Student: The target is nitrogen regulatory protein P-II from Nitrospirota: MKMLTIICRDKFESAVVQMLNDVGVKGYTVMSGLGGKGQTGTVSKYSWTETNVSFMVALEDQQVGAAVKGMKQLYMNLLDANQGEEVALKVFLQPCEVIL

The starting binder is a nanobody: QVQLQESGGGTVQPGGSLKLSCSAAPERTRYIGAMGWFRQAPGQEREFVAGIRWTRGITYYADSVKGRFTISRDNAMNAVYLQMNSVKAEDTAVYYCAAAIIADGLDRPERYNYWGQGTQVTVSS

Predicted structure:
């Protein structure tokens, strides 16, 4: 079993949710309204304060390949849509065990 | 590519109501982060009307339509609606549905990746 941790700007949240649904993950926890340090983008009057969101996704081993491939493809699509500007999206994969 | 289909345009009397609809068929790997409505009257620039972030459903409105227009979505149908109430002569325009991959700068037309063909709304007595 693996823990997939995804940290991104809130403007990328919808894309991450849709990708996780396409992979068929059974569930995830999302934390929103997070602070952090990184490069900031341009803000418009209809953009609210930018925040980070974090996803914690427990993956069965057979889902890991699809999830990693999906995240890599999503990153490239977001980079293209963000006009080549840096996409604040970090993805970590860690071994884990479910205790309860 | 995402294909956007608008419907619901037509002629309406001042003070009346009209509902616009827009459906999207996104590519499997090019997800929609936000959808919006813009309008353009003859001789004017394209103007933001309303926008909605897809996942959380947070809505934004131009000052000129606040309290009169409502944007909403149907997640199951990948559709967005614009309910236009208490319409005025200045609401006469071609209305465009738009979709953005990244939910950022919803009032800026350059942030939207896909556009519909437009639907005419005419407010006349």
């Amino acid at each position: 079993m693996k823990m997939l941790t995804i940290i991104c700007r809130d403007k990328f949240e919808s894309a991450v949710v849709q990708m996780l649904n396409d992979v068929g993950v059974k569930g995830y926890t999302v934390m929103s309204g997070l602070g952090g340090k990184g490069q900031t983008g341009t803000v418009s009057k209809y953009s609210w304060t930018e925040t980070n969101v974090s996803f914690m996704v427990a993956l069965e081993d057979q889902q890991v390949g699809a999830a990693v491939k999906g995240m890599k493809q999503l990153y490239m699509n977001l980079l293209d849509a963000n006009q080549g500007e840096e996409v604040a999206l970090k993805v970590f994969l860690q071994p884990c065990e479910v205790i309860l | 590519q995402v294909q956007l289909q608008e419907s619901g345009g037509g002629t309406v009397q001042p003070g009346g109501s009209l509902k616009l609809s827009c459906s999207a068929a996104p590519e499997r790997t090019r997800y929609i982060g936000a959808m919006g409505w813009f309008r353009q009257a003859p001789g004017q620039e394209r103007e933001f009307v309303a926008g909605i972030r897809w996942t959380r459903g947070i809505t934004y409105y131009a000052d000129s339509v606040k309290g009169r227009f409502t944007i909403s979505r149907d997640n199951a149908m990948n559709a967005v609606y614009l309910q236009m109430n208490s319409v005025k002569a200045e609401d006469t325009a071609v209305y465009y549905c738009a979709a953005a991959i990244i939910a950022d700068g919803l009032d800026r037309p350059e942030r939207y990746n896909y556009w519909g063909q437009g639907t005419q709304v005419t407010v006349s007595s």

Where do they meet?

Tutor: Mainly along the target's helical stretches K11 to D22 and G70 to N82, with loop residues S32 and Q83 alongside. Numbering is sequential along each chain, without an antibody scheme. Every structure, gain and loss here is a computed estimate, with nothing measured. Each mutant is built on and compared with the incumbent, the best design so far.

Student: Is the binder's R56E mutant going to bind worse?

Tutor: Yes, it is predicted to. R56, in CDR2, forms a salt bridge with target E13 and a hydrogen bond with target S32. The mutant has no reliable placement, plausibly because glutamate puts like charges together.

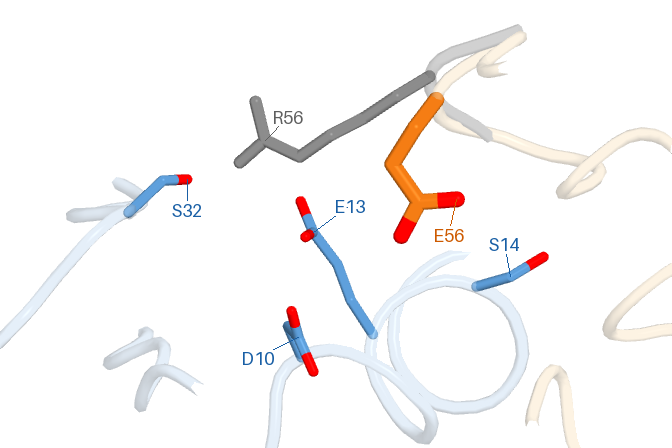
R56E near target D10, E13, S14 and S32, with the old side chain gray, the new one orange and target residues blue. The close-ups each come from a single predicted structure, whose polar contacts are dashed; the text follows the consensus of the predictions, so the two can differ.

Student: With R56K, I58L and L106G, does the binder become less sticky?

Tutor: Yes, by prediction, and its position becomes uncertain. Lysine keeps the charge but may not reproduce arginine's reach and hydrogen bonding. However, I58, with no stable contact, and L106, which grazes target Y46, also change, so the cause stays open.

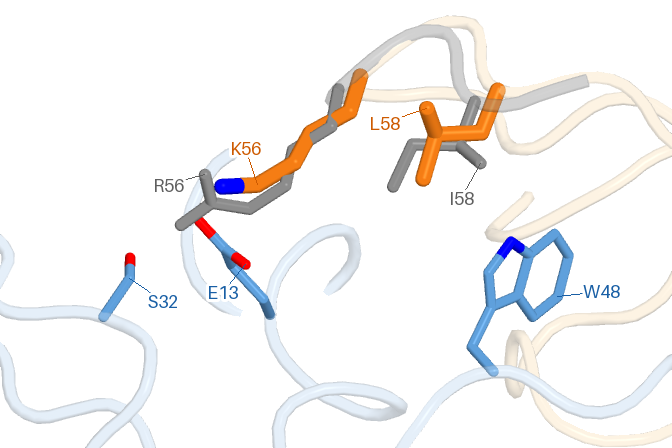
R56K and I58L near target E13, S32 and W48.

Student: Do A103D and D107V improve affinity?

Tutor: No, predicted affinity drops. In CDR3, A103 makes a backbone-to-backbone hydrogen bond with target K11, and D107 rests against target Y46. No dependable arrangement emerges. Aspartate might disturb that close backbone approach, but neither mutation is isolated.

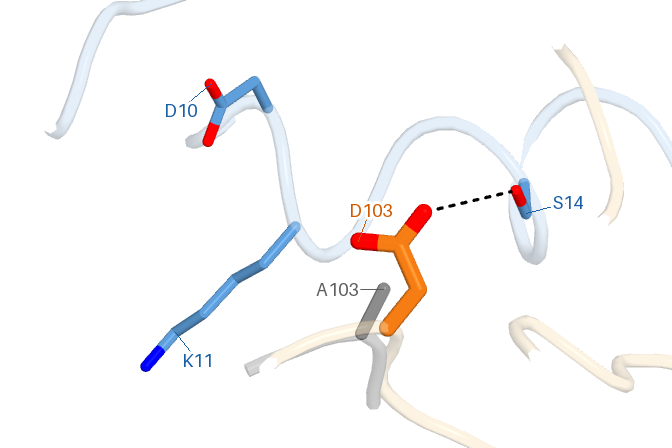
A103D near target D10, K11 and S14.

Student: Are T29Q, R30I and I101L going to weaken binding?

Tutor: No, modelled binding improves, making this the incumbent. In CDR1, Q29 loses threonine's contacts with target Q73 and N77, while I30 gives up a salt bridge to target D80 and just brushes Q18. In CDR3, where isoleucine met target A81, L101 also reaches N77 and L78. That broader packing may outweigh the losses, though the credit belongs to the set.

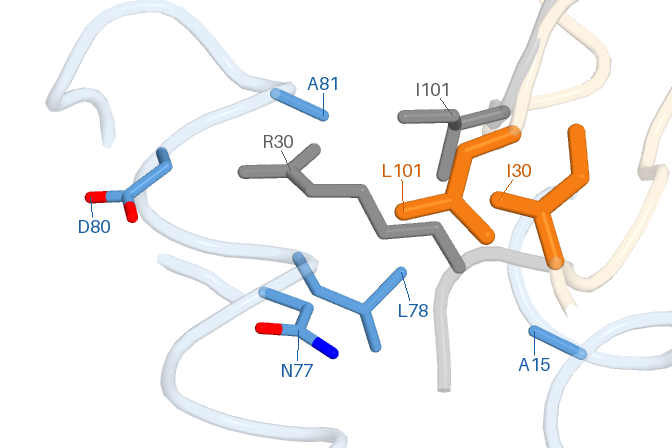
I101L and R30I near target A15, N77, L78, D80 and A81.

Student: Does G33I make it less sticky?

Tutor: Yes, that is the prediction. G33, in CDR1, lies lightly against target S14, and the isoleucine mutant finds no convincing placement. A bulky, branched side chain probably fits poorly so near the helix.

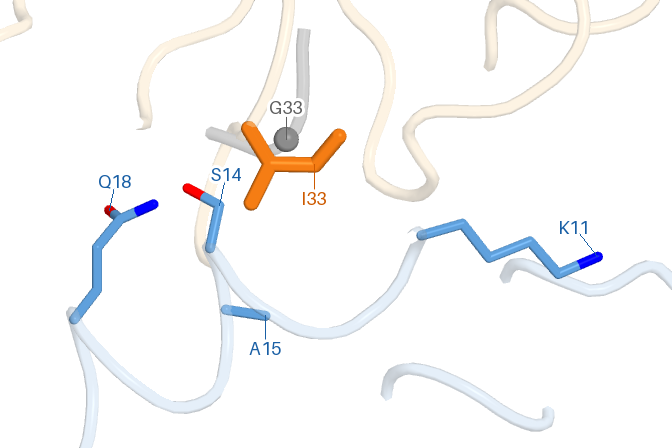
G33I near target K11, S14, A15 and Q18.

Student: Does I102Q raise affinity?

Tutor: No, computed affinity falls. I102, in CDR3, nestles against target K11, F12, A81 and N82. Glutamine keeps K11 and F12 and hydrogen-bonds to N82, but loses the packing against A81 and N82. The new bond apparently cannot replace a snug nonpolar fit.

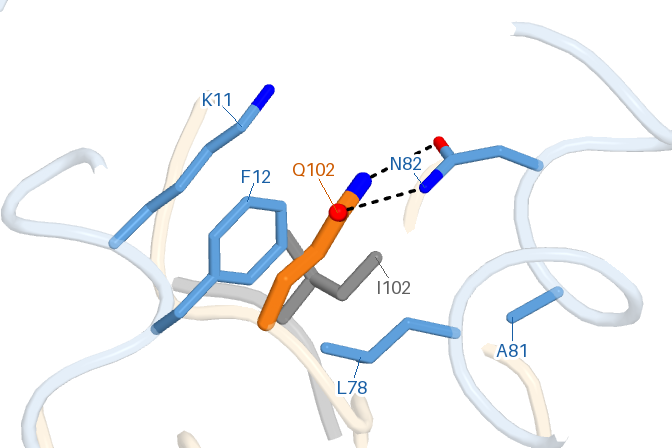
I102Q near target K11, F12, L78, A81 and N82.

Student: Will Y31L, I58H and L101A bind worse?

Tutor: Yes, worse is expected, with no trustworthy arrangement. Y31, in CDR1, covers target A15, Q18, M19, D22 and L74 and hydrogen-bonds to D22. Leucine lacks its ring and hydroxyl, and alanine shortens L101's reach toward target N77, L78 and A81. Either could matter, and I58H cannot be excluded, although I58 has no lasting contact.

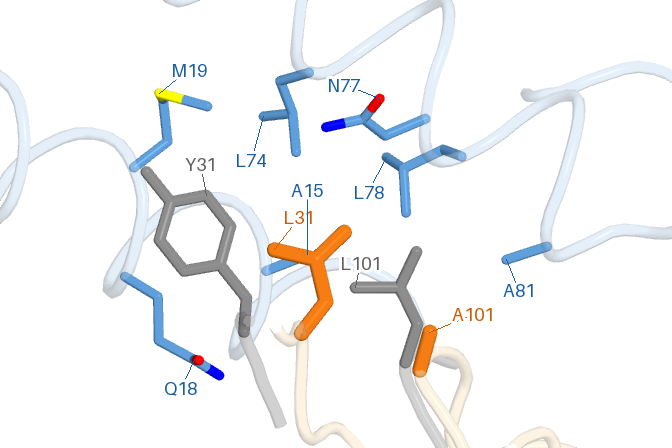
Y31L and L101A near target A15, Q18, M19, L74, N77, L78 and A81.

Student: Is it less sticky with Y31V and R56F?

Tutor: Yes, far less in the prediction, and its placement is unresolved. Valine cannot offer Y31's broad surface or its bond to target D22, and phenylalanine cannot form R56's salt bridge with target E13. Weakening both loops together may explain the size of the drop.

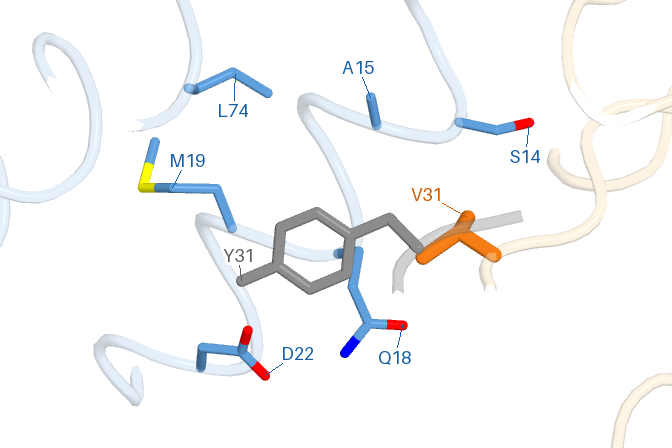
Y31V near target S14, A15, Q18, M19, D22 and L74.

Student: Do W54L and A103F improve affinity?

Tutor: No, predicted affinity falls sharply, with no credible binding position. W54, in CDR2, only skims target S14 and Q18, though it may support its own loop. A phenyl ring at 103 could crowd the backbone bond to target K11. Their shares cannot be separated.

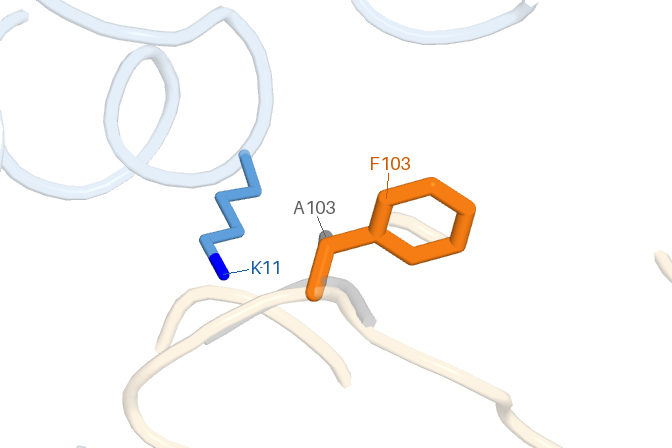
A103F near target K11.

Student: Is Y31T alone going to bind worse?

Tutor: Yes, computed binding weakens, and the placement is again unreliable. Threonine has a hydroxyl, but is probably too short to span target A15, Q18, M19 and L74 or reach D22. Here, replacing the tyrosine is enough to cause a loss.

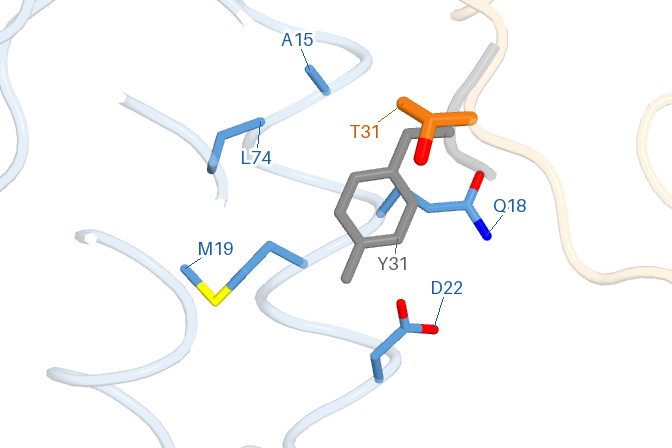
Y31T near target A15, Q18, M19, D22 and L74.

Student: Does T55L make it less sticky?

Tutor: No, it is predicted to be far stickier, and becomes the incumbent. T55, in CDR2, touches and hydrogen-bonds to target S14. Leucine gives up that bond but lies across E13, S14 and V17. Covering valine and the carbon portions of polar neighbours seems worth more than a bond that water can also supply.

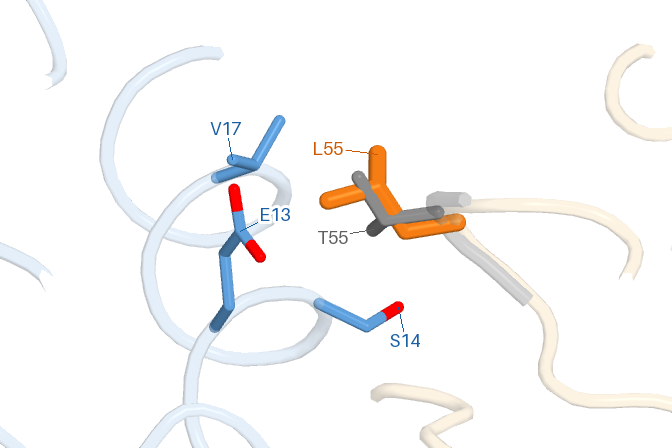
T55L near target E13, S14 and V17.

Student: Does D104N improve affinity?

Tutor: No, modelled affinity drops. D104, in CDR3, leans on target K11 and forms a salt bridge with it. Neutral asparagine keeps the contact but loses the bridge. Although binder R111 gains a bridge to target E85, the charge beside K11 appears more valuable.

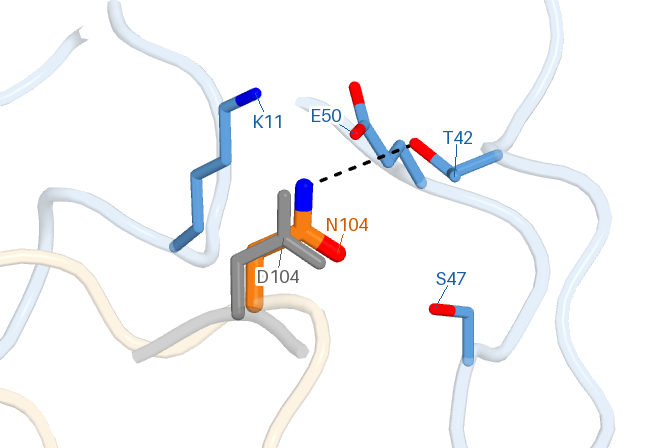
D104N near target K11, T42, S47 and E50.

Student: Is G33S going to bind worse?

Tutor: No, it is predicted to bind better, and is the new incumbent. Serine brushes target A15 as well as S14, and the binder shifts. Binder Q29 gains a backbone hydrogen bond to N77, W54 settles against Q18, and N113 bonds to A81's backbone. Meanwhile, binder I32 loses its backbone bond to S14, R56 its bond to S32, and L101 its contact with N77. Unlike isoleucine, serine seems small enough to fit, and the benefit may come from the repositioning.

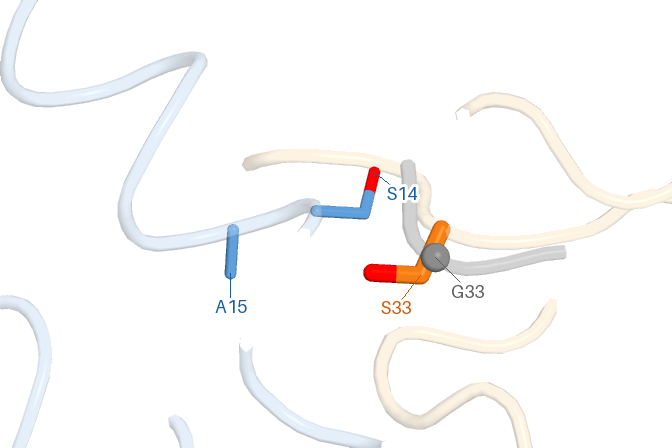
G33S near target S14 and A15.

Student: With R53K and I102G, is it less sticky?

Tutor: Yes, by prediction. In CDR2, R53's faint contact with target D10 disappears. Glycine at 102 only grazes target K11 and F12, leaving A81 and N82. Binder L101 gains contact with L78, but W54 loses Q18 and N113 its bond to A81. Given I102Q, the missing isoleucine is the likelier cause, though unproven.

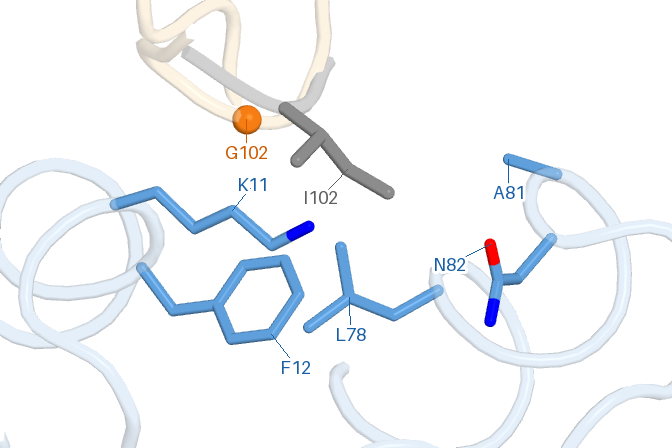
I102G near target K11, F12, L78, A81 and N82.

Student: Does Y31F improve affinity?

Tutor: No, expected affinity falls. Phenylalanine still meets target Q18, M19 and D22, but loses the contact with A15 and the hydrogen bond to D22. Together with Y31T, this suggests the site wants both a ring and a hydroxyl at its tip.

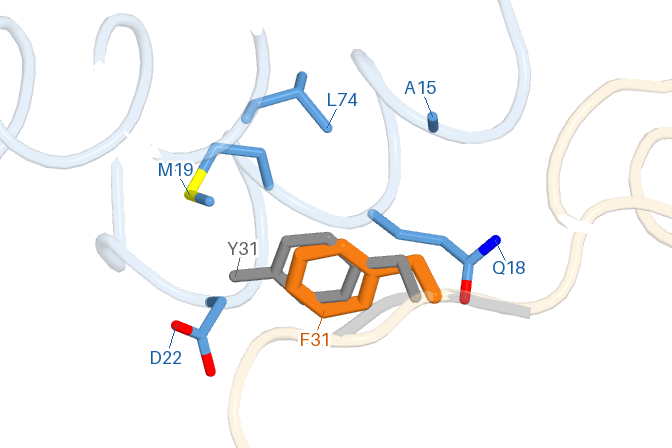
Y31F near target A15, Q18, M19, D22 and L74.

Student: Are G105S and L106D going to weaken binding?

Tutor: No, computed binding strengthens, and this mutant takes over as incumbent. Neither CDR3 position holds a stable target contact, before or after. Elsewhere, binder A103 gains packing against target K11 and R111 hydrogen-bonds to N82, while W54 loses Q18. A changed loop shape is possible, but the contacts offer no direct explanation.

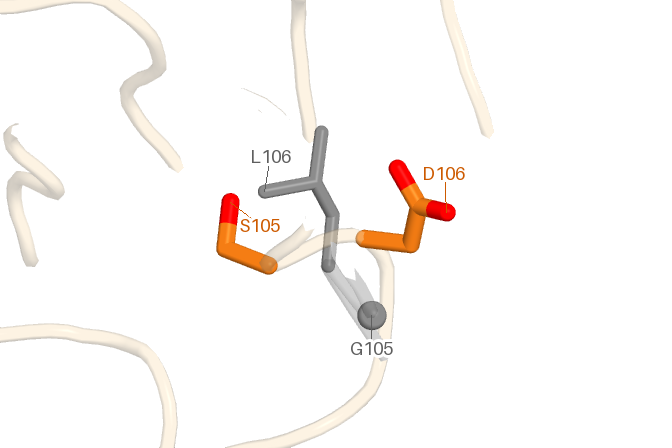
G105S and L106D, with no target residue close enough to be drawn.

Student: Does L55Y make it less sticky?

Tutor: Yes, it is predicted to. In the incumbent, L55 rests on target E13 and S14. Tyrosine also reaches V17, but binder A103 loses its packing against K11. The larger ring may unsettle the fit elsewhere, so touching more residues locally need not help.

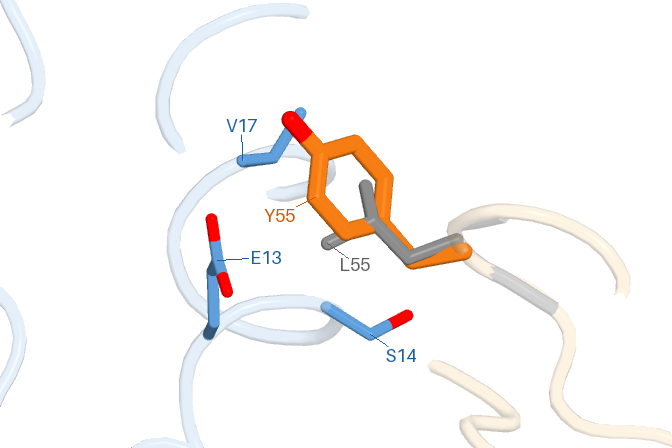
L55Y near target E13, S14 and V17.

Student: Which design is best overall?

Tutor: The one carrying T29Q, R30I, G33S, T55L, I101L, G105S and L106D. It is predicted to bind far better than the start, with a confidently modelled interface: QVQLQESGGGTVQPGGSLKLSCSAAPERQIYISAMGWFRQAPGQEREFVAGIRWLRGITYYADSVKGRFTISRDNAMNAVYLQMNSVKAEDTAVYYCAAALIADSDDRPERYNYWGQGTQVTVSS

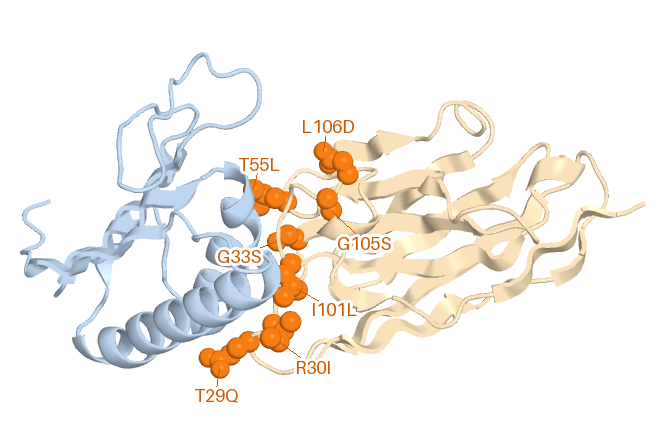
The final complex, with the target pale blue, the binder pale orange and side chains that differ from the start as orange spheres.

Student: What does this target want from a binder?

Tutor: Along the target's E13 to D22 stretch, the predictions favor tyrosine at binder position 31, covering A15, Q18 and M19 and bonding to D22. They favor a small serine at 33, a medium-sized nonpolar leucine at 55 against E13 and S14, and arginine at 56 pairing with E13.

In CDR3, they favor isoleucine at 102, wedged among target K11, F12, A81 and N82, and a negative charge at 104 for K11. Alanine at 103, whose backbone bonds to K11, seems worth keeping, although its replacements come only in combinations. Q29, I30 and L101, near target N77 and A81, are supported only as a group, as are S105 and D106.

The predictions argue against bulk at 33, tyrosine at 55, a negative charge at 56, a polar or absent side chain at 102, neutralizing 104, and losing either the ring or the hydroxyl at 31.